Nanobody mutations at the helix and strand surface of a HicB family antitoxin

The target is a bacterial type II toxin-antitoxin system HicB family antitoxin, possibly one domain of the full protein. Antitoxins of this family neutralize a partner toxin, HicA.

Target sequence: MPRSTHFPVLIEQDKDGVYIVSCPMFQGCHSYGYTLEEAMENIREAIQACRDEMADISEASTKFIGLRDLELSL

The binder is a nanobody, numbered sequentially along the chain shown.

Starting nanobody sequence: QVQLVESGGGLVQAGGSLRLSCAASGSFSFIRSMGWYRQAPGKQRELVAVIRNTGKTKYADSVEGRSTISSDNAKNTVYLQLSSLKPEDTAVYYCNANVYDSKYPHYLERYWGQGTQVTVSS

Modelled complex:
């Protein structure tokens, strides 16, 4: 049976409208694009590079639990 | 930009050995990893071996035990020694480098060589 593997991607946009994308499961897995489609294609390639480096799935893989919005007082 | 130049391909008899080389040049902050992929006719490009700048390695199951990837970081060069070659190893072998650019050092970019043919005759 074919299986899919899921990777969380954080999508941000800078002040110039550039899409900044990252995968938190891997150290240094960041990319960008001038459209969301371009950025998503670029992070897909970066993720594949990071996956291909892993000798053991447990070595670099983390389980993504979520993103939370924290309020802090000053 | 990064350029990758492969060498060492050719025709060998089954059971033989080859050593592939790939040198990286151009502008980059540093190389995170280098590796070898291969593509046989009618098949998808597949990983053969990769070596990280830390020296850690990974091999595809199909070549584990009969291949060795190594690097000379001072020369930005990666080597793949293949032994006990089989006709199923016949493919175009592509060098890959995964780098952080010198101008945009936060972003991981992948580069590919032009490929070198390896043909294993029975």
């Amino acid at each position: 049976m074919p299986r899919s593997t899921h990777f969380p991607v954080l999508i941000e946009q800078d002040k110039d409208g550039v899409y900044i994308v990252s995968c938190p499961m891997f150290q240094g897995c960041h990319s960008y694009g001038y459209t969301l489609e371009e950025a998503m294609e670029n992070i897909r390639e970066a993720i594949q590079a990071c996956r291909d480096e892993m000798a053991d799935i447990s070595e670099a893989s983390t389980k993504f639990i979520g993103l939370r919005d924290l309020e802090l007082s000053l | 930009q990064v350029q990758l130049v492969e060498s060492g391909g050719g025709l060998v008899q089954a059971g033989g050995s080859l050593r592939l080389s790939c040198a990286a040049s151009g502008s980059f902050s540093f190389i995170r990893s280098m590796g070898w992929y291969r593509q046989a006719p009618g098949k998808q490009r597949e990983l053969v071996a990769v070596i990280r700048n830390t020296g850690k390695t990974k091999y595809a199951d199909s070549v584990e035990g009969r291949s060795t990837i190594s690097s000379d970081n001072a020369k930005n060069t990666v080597y793949l020694q293949l032994s006990s070659l089989k006709p199923e190893d016949t493919a175009v072998y592509y060098c890959n480098a995964n780098v952080y650019d010198s101008k945009y050092p936060h972003y991981l970019e992948r580069y590919w060589g032009q490929g070198t043919q390896v043909t294993v005759s029975s």

The site poses a mixed chemical problem. On one side, a helix and the loop after it present acidic residues: Glu45, Asp52, Glu53 and Glu59. On the other, a strand offers Ile20, His30, Ser31 and Tyr32, a flatter and partly greasy surface. A binder has to satisfy both at once. The starting nanobody meets the acidic side with Arg32 (CDR1), Arg52, Lys56 and Lys58 (CDR2) and Arg110 (CDR3), and meets the strand with Tyr107 and Leu108 of CDR3. The structures are models, and each verdict on binding is read from a computed estimate of the interface, not from an experiment. The starting nanobody is the first current lead; a candidate replaces it only when the model prefers that candidate.

1. What happens if Lys58 in CDR2 becomes phenylalanine and Arg110 in CDR3 becomes histidine (K58F, R110H)? The candidate is far less likely to bind, by the model, and the lead stays. In the lead, Lys58 hydrogen-bonds to the backbone of target Met54 and lies against Met54 and Ala55, while Arg110 forms salt bridges with Glu45 and Asp52. Neither replacement is placed with confidence. Phenylalanine cannot make the lysine's hydrogen bond, which may contribute, but the two mutations cannot be separated here.

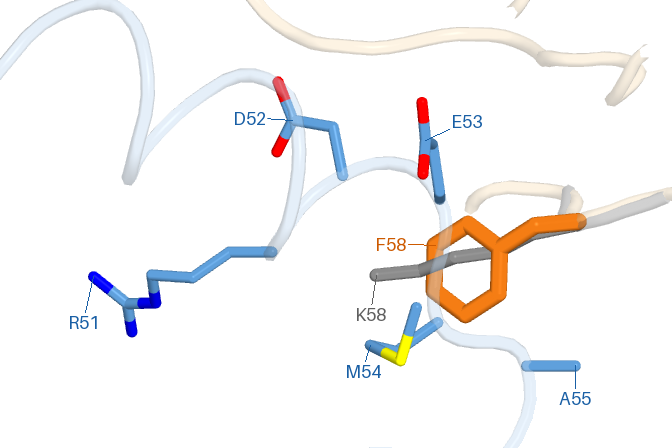
Close-up of K58F laid onto the earlier design's pose, with the old side chain gray, the new one orange and target residues Asp52, Glu53, Met54 and Ala55 among those in blue. These views use one predicted model apiece and draw its polar contacts as dashes; the text counts only contacts that most of the models share.

2. Can Arg32 in CDR1 become threonine while Leu108 in CDR3 becomes asparagine (R32T, L108N)? A large predicted loss follows, and the lead is unchanged. Arg32 reaches the backbone of target Gln27 and pairs with Glu53; Leu108 lies on Ala46 and shares a backbone-to-backbone hydrogen bond with His30. The model finds no reliable position for either new residue. Threonine has no charge to offer Glu53, a likely part of the problem, though the asparagine may matter as much.

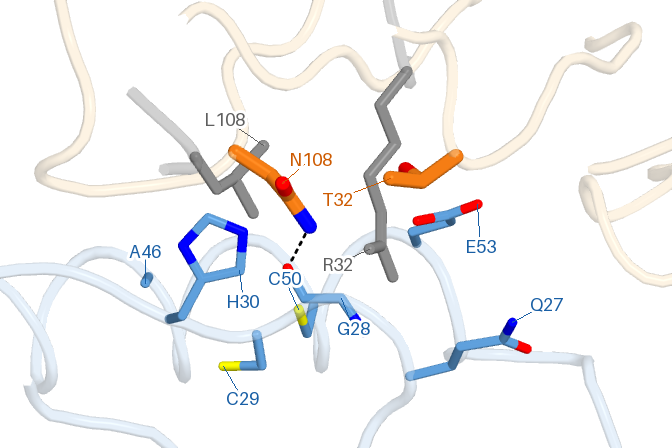
Close-up of R32T and L108N, with target residues Gln27, His30, Ala46 and Glu53 among those drawn.

3. What if Arg32 keeps its positive charge but changes shape, as lysine (R32K)? The mutation is predicted to be deleterious, though not drastically, and arginine stays in the lead. Lys32 still forms the salt bridge with target Glu53, but the hydrogen bond to the backbone of Gln27 is gone, along with the close packing on Glu53. Charge alone therefore seems to do only part of arginine's work.

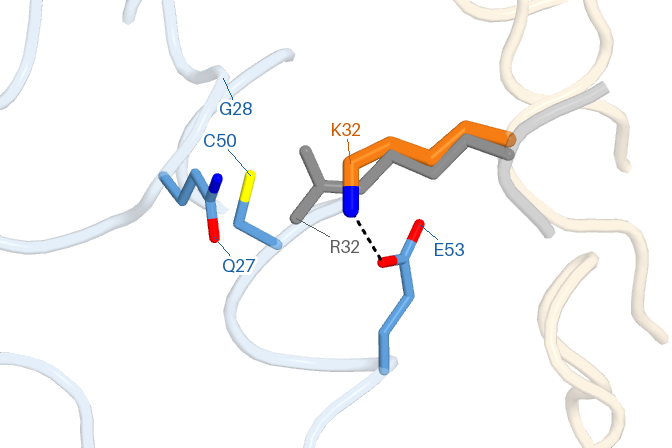
Close-up of R32K, with target residues Gln27, Gly28, Cys50 and Glu53 drawn.

4. How does threonine at 32 fare when His106 in CDR3 also becomes serine (R32T, H106S)? This candidate is predicted to be strongly deleterious, so the lead carries on as before. His106 makes only slight contact with target His30, whereas Arg32 engages both Gln27 and Glu53. Neither new side chain has a trustworthy placement. Losing the arginine's charge is the more obvious cost, but the pair does not prove which change is responsible.

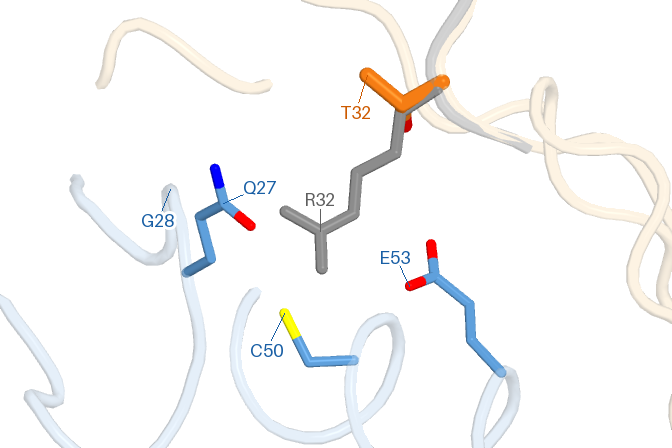
Close-up of R32T laid onto the earlier design's pose, with target residues Gln27, Gly28, Cys50 and Glu53 drawn.

5. What does reversing the charge at position 58 do (K58E)? By the model, the candidate is far less likely to bind, and Lys58 is retained. The lysine's hydrogen bond to the backbone of target Met54 and its packing on Met54 and Ala55 are not recovered in any confident arrangement. With Asp52 and Glu53 next to Met54 in the chain, a negative side chain probably meets repulsion here. This mutation stands alone, so the loss belongs to it.

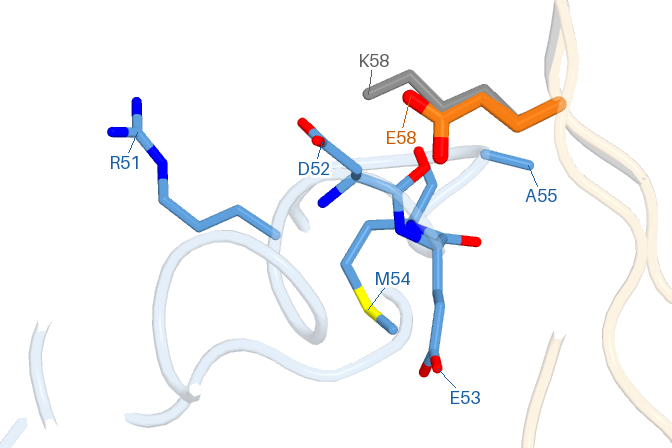
Close-up of K58E laid onto the earlier design's pose, with target residues Asp52, Glu53, Met54 and Ala55 among those drawn.

6. Could an aromatic residue at 32 and a neutral polar one at 58 serve instead (R32Y, K58Q)? The predicted loss is large, and neither mutation is carried forward. Arg32 supplies the salt bridge to target Glu53, and Lys58 the hydrogen bond to the backbone of Met54; the model places neither replacement with confidence. Both mutations remove a positive charge from a region facing acidic residues, which plausibly hurts, but their shares remain unknown.

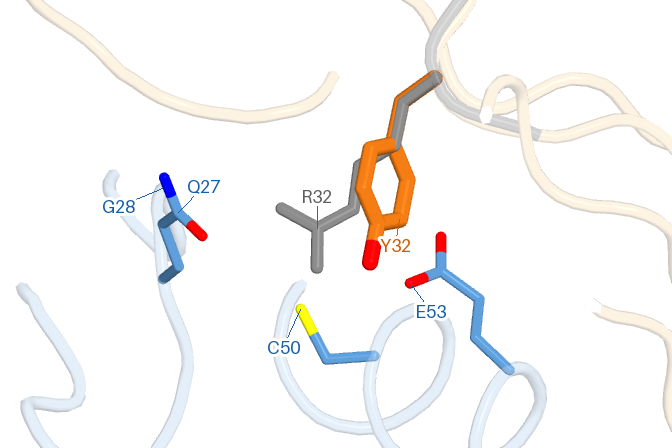
Close-up of R32Y laid onto the earlier design's pose, with target residues Gln27, Gly28, Cys50 and Glu53 drawn.

7. What if Lys58 is shortened to threonine and Leu108 becomes asparagine (K58T, L108N)? The model puts this candidate far below the lead in predicted binding, so the lead holds. Lys58 contacts target Met54 and Ala55, and Leu108 contacts Ala46 and His30. Neither contact survives in a pose that can be trusted. Threonine is shorter than lysine and uncharged, while asparagine is more polar than leucine; either could contribute to the loss.

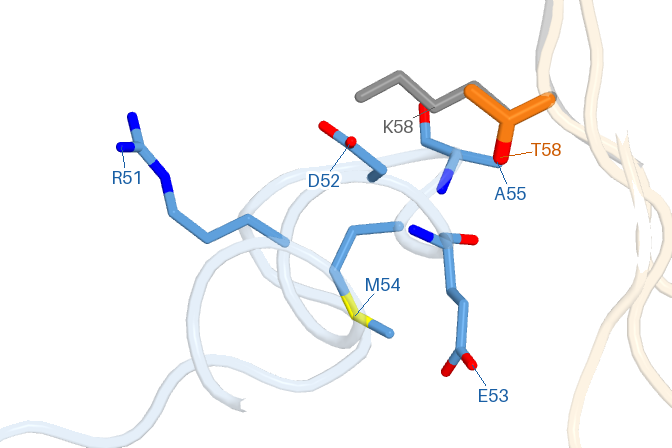
Close-up of K58T laid onto the earlier design's pose, with target residues Asp52, Glu53, Met54 and Ala55 among those drawn.

8. Does keeping a positive charge at 110 help when Arg32 becomes tyrosine (R32Y, R110K)? The pair is predicted to be highly deleterious, and both arginines remain in the lead. Arg32 pairs with target Glu53, and Arg110 with Glu45 and Asp52. The model cannot settle either new side chain. Lysine preserves the charge at 110 but tyrosine does not at 32, so the lost charge at 32 is a reasonable suspect, not an isolated cause.

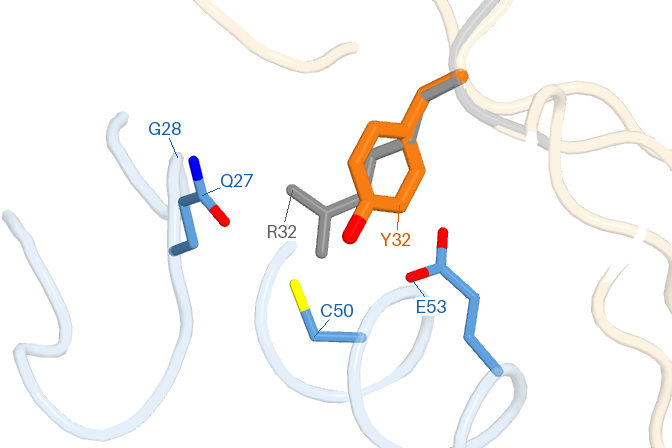
Close-up of R32Y laid onto the earlier design's pose, with target residues Gln27, Gly28, Cys50 and Glu53 drawn.

9. How much does the side chain of Leu108 matter, if threonine replaces it alone (L108T)? A large predicted loss results, and leucine stays. In the lead, Leu108 lies against target Ala46 while its backbone hydrogen-bonds with the backbone of His30. The threonine has no confident placement. Because the backbone link does not depend directly on the side chain, the smaller, more polar threonine probably costs greasy contact near Ala46.

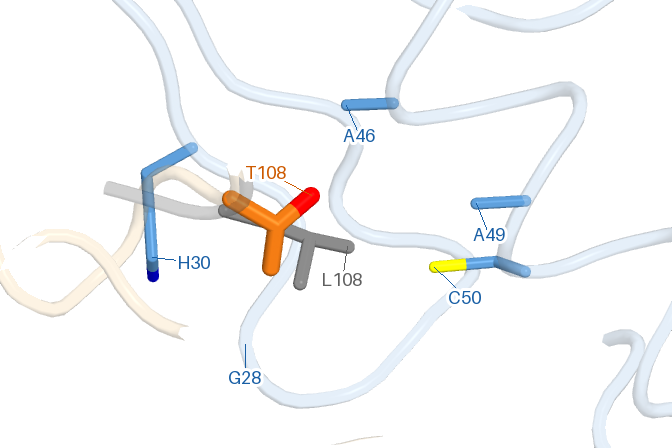
Close-up of L108T laid onto the earlier design's pose, with target residues His30, Ala46, Ala49 and Cys50 among those drawn.

10. Would a larger ring be accepted at the same position (L108H)? The candidate is far less likely to bind, by the model, and the lead is untouched. Histidine is not short of bulk, yet the contacts of Leu108 with target Ala46 and His30 are not reproduced with any confidence. Its polarity is the likelier drawback, since leucine offers a purely hydrocarbon side chain.

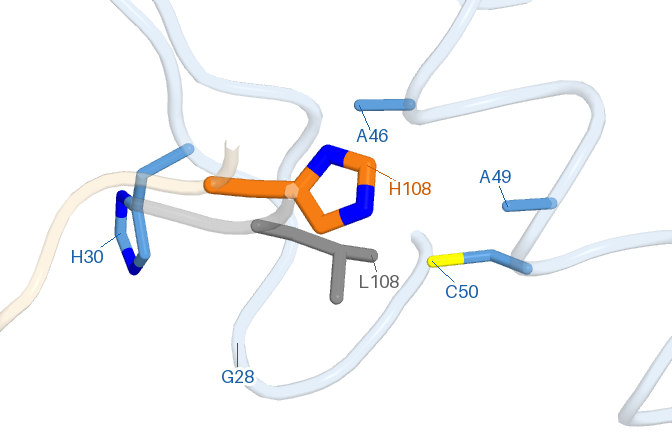
Close-up of L108H, with target residues His30, Ala46, Ala49 and Cys50 among those drawn.

11. What if the greasy and charged characters trade places, with Arg32 becoming isoleucine and Leu108 becoming arginine (R32I, L108R)? The predicted loss is again large, so the lead keeps its original residues. The salt bridge from Arg32 to target Glu53 and the packing of Leu108 on Ala46 both lack a credible substitute. Isoleucine cannot pair with an acid, and arginine brings charge to a spot held by a greasy residue; the model does not apportion the damage.

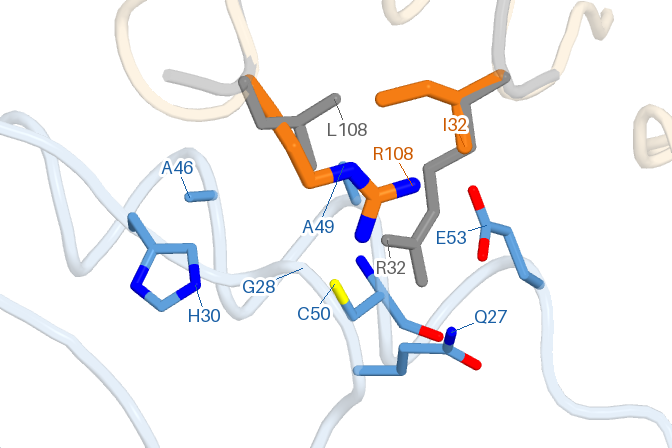
Close-up of R32I and L108R laid onto the earlier design's pose, with target residues Gln27, His30, Ala46 and Glu53 among those drawn.

12. Can a neutral polar side chain take over from Arg32 by itself (R32N)? It is predicted to be strongly deleterious, and Arg32 stays. Asparagine can hydrogen-bond, but it is shorter and cannot form a salt bridge with target Glu53; its position in the model is unreliable. Since lysine at this position brings a smaller loss, positive charge appears to be a substantial part of what the site rewards.

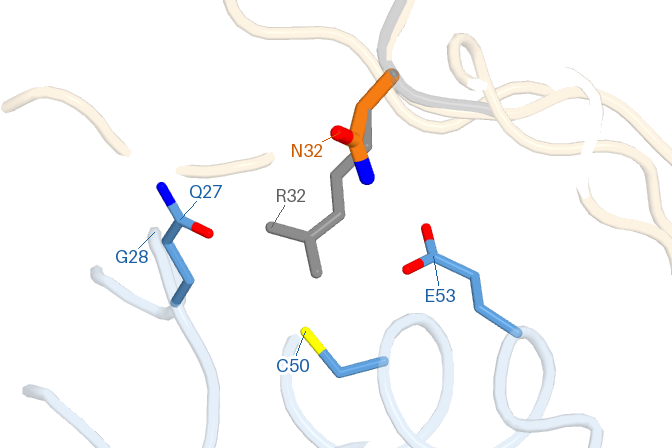
Close-up of R32N laid onto the earlier design's pose, with target residues Gln27, Gly28, Cys50 and Glu53 drawn.

13. What does one extra carbon do at Val50 in CDR2 (V50L)? The mutation is predicted to be neutral, and the lead retains valine. Val50 packs on target Glu53, and Leu50 does the same. Both side chains are greasy and similar in size, which fits the absence of a clear change.

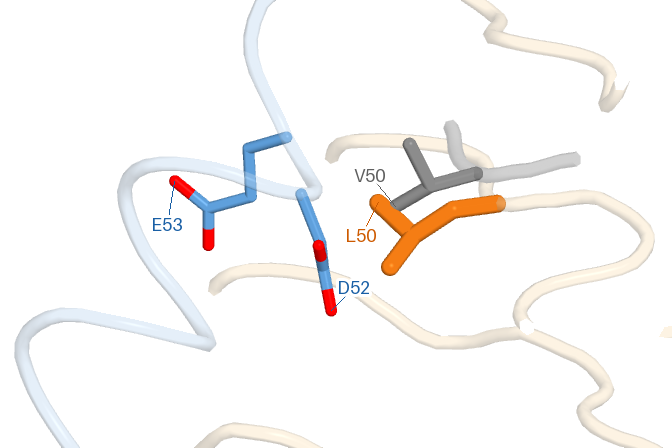
Close-up of V50L, with target residues Asp52 and Glu53 drawn.

14. What happens when His106 becomes tyrosine and Arg110 becomes valine (H106Y, R110V)? The model predicts a gain, and the pair enters the current lead. Tyr106 now hydrogen-bonds to target His30 and packs on it, where His106 made only slight contact. Val110 gives up the salt bridges with Glu45 and Asp52 but still packs on Glu45, and the binder's Trp112 gains a hydrogen bond to Glu45. Packing of Asn98 on Ala49 and of Leu108 on Ala46 disappears. The new contacts at His30 may outweigh these losses, but the two mutations share the credit.

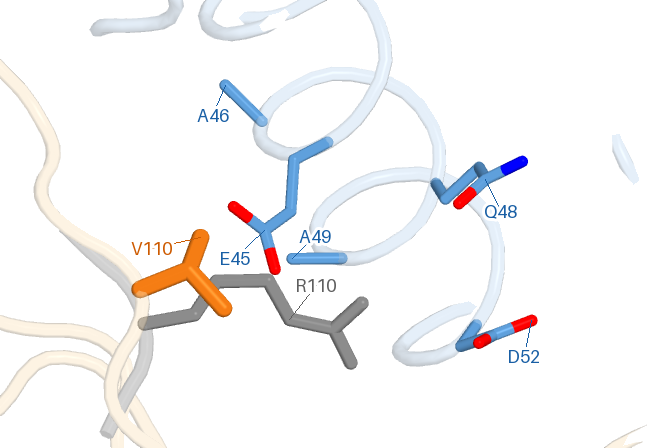
Close-up of R110V, with target residues Glu45, Ala46, Ala49 and Asp52 among those drawn.

15. In this new lead, what if Arg32 becomes lysine and Tyr107 in CDR3 becomes serine (R32K, Y107S)? The candidate is far less likely to bind, by the model, and is not carried forward. Tyr107 packs on target His30, Ser31 and Tyr32; Arg32 still holds Gln27 and Glu53. Neither replacement is confidently placed. Serine is too small to cover what an aromatic ring covers, a probable cost on top of any from lysine, though the pair leaves this unproven.

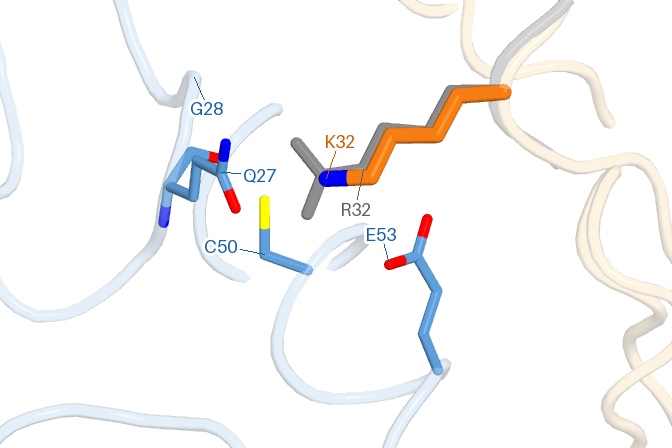
Close-up of R32K laid onto the earlier design's pose, with target residues Gln27, Gly28, Cys50 and Glu53 drawn.

16. Does the new lead still depend on Arg32, if serine replaces it alone (R32S)? The predicted loss is large, and arginine remains. The hydrogen bond to the backbone of target Gln27 and the salt bridge with Glu53 have no dependable replacement. Serine is small and uncharged, so it probably leaves the acid unanswered.

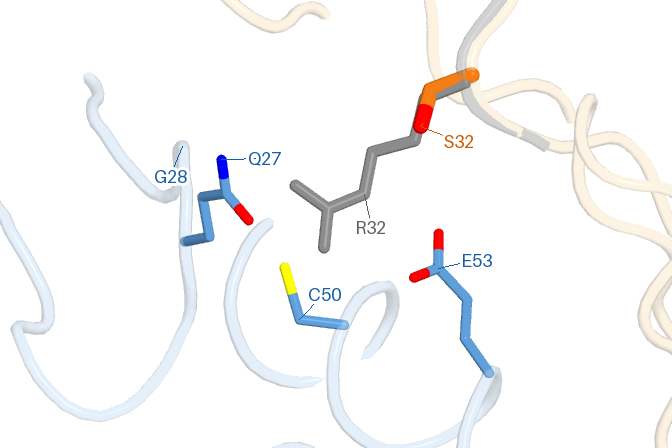
Close-up of R32S laid onto the earlier design's pose, with target residues Gln27, Gly28, Cys50 and Glu53 drawn.

17. Would a positive charge now be useful at position 110, next to an acid (V110K)? It is predicted to be severely deleterious, and Val110 stays in the lead. Valine packs on target Glu45, whereas the lysine has no confident pose. Simple charge pairing would suggest the opposite result, and the contacts do not explain it.

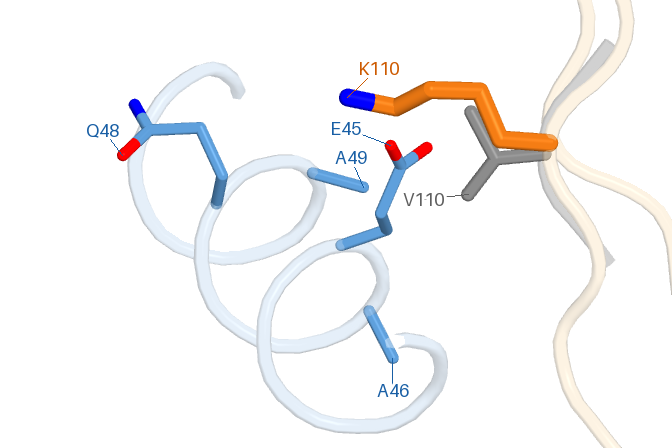
Close-up of V110K, with target residues Glu45, Ala46, Gln48 and Ala49 drawn.

18. What does removing only the hydroxyl group of Tyr107 do (Y107F)? The candidate is more likely to bind, by the model, and becomes the current lead. Phe107 keeps the packing on target His30, Ser31 and Tyr32 and adds Ile20. The tyrosine shows no hydrogen bond here, so a less polar ring probably suits this partly greasy strand better.

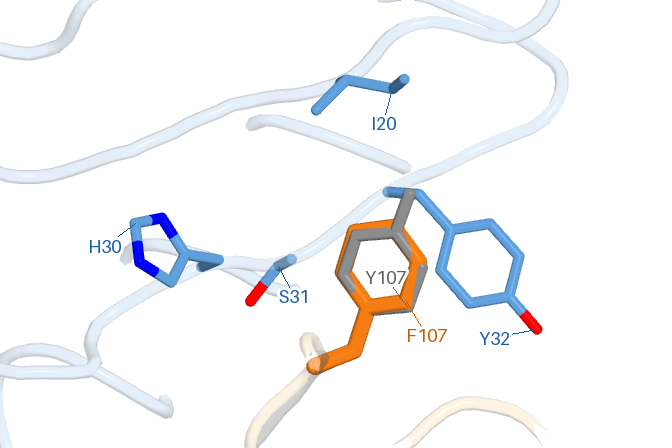
Close-up of Y107F, with target residues Ile20, His30, Ser31 and Tyr32 drawn.

19. What if Ser33 in CDR1 becomes tyrosine while Phe107 becomes threonine (S33Y, F107T)? The pair is predicted to be highly deleterious, and the lead stands. Ser33 hydrogen-bonds to target Glu53 and packs on it, while Phe107 covers Ile20, His30, Ser31 and Tyr32. Both new residues lack a reliable placement. Threonine loses the aromatic surface, and tyrosine is much bulkier than serine; either may be to blame.

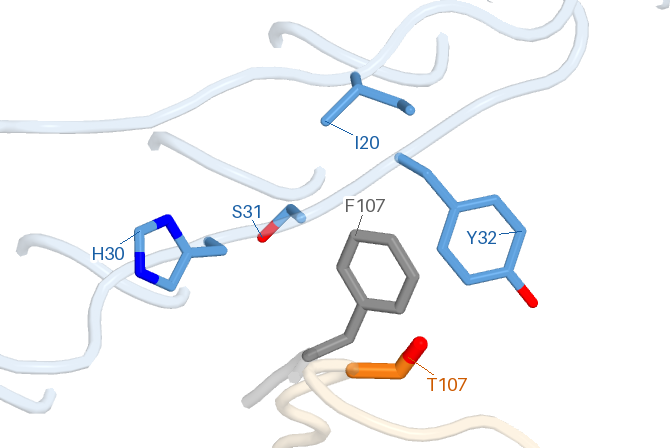
Close-up of F107T laid onto the earlier design's pose, with target residues Ile20, His30, Ser31 and Tyr32 drawn.

The overall best is therefore the starting nanobody carrying H106Y, R110V and Y107F. It is predicted to be far more likely to bind than the starting design, though the model's confidence in its interface is only moderate.

Final nanobody sequence: QVQLVESGGGLVQAGGSLRLSCAASGSFSFIRSMGWYRQAPGKQRELVAVIRNTGKTKYADSVEGRSTISSDNAKNTVYLQLSSLKPEDTAVYYCNANVYDSKYPYFLEVYWGQGTQVTVSS

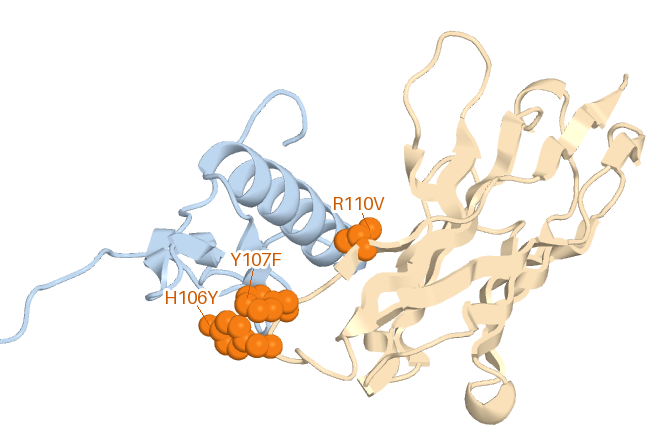
The whole final complex, with the target pale blue, the binder pale orange and the side chains that differ from the start shown as orange spheres.

What does this target want from a binder? On the acidic side, the predictions favor arginine at 32, which serves both Gln27 and Glu53. Lysine alone is a lesser compromise, while asparagine and serine alone are costly. Lysine is favored at 58, beside Met54 and Ala55; glutamate is clearly poor there, and phenylalanine, glutamine and threonine appear only in failed pairs. Position 50 accepts valine or leucine against Glu53.

On the strand side, the predictions favor a greasy aromatic residue at 107, with phenylalanine ahead of tyrosine; the small serine and threonine fail there, but only in company. Leucine is the best residue seen at 108, where threonine and histidine each fail alone, even though its packing on Ala46 is absent from the final model. Tyrosine at 106 gains contact with His30, but its benefit is tied to valine at 110. At 110, valine is favored over lysine in the improved design, so a nearby acid is not by itself a reason to add a positive charge. The broad pattern to avoid is losing the positive charge at 32 or 58, or placing polar side chains where 107 and 108 meet the target.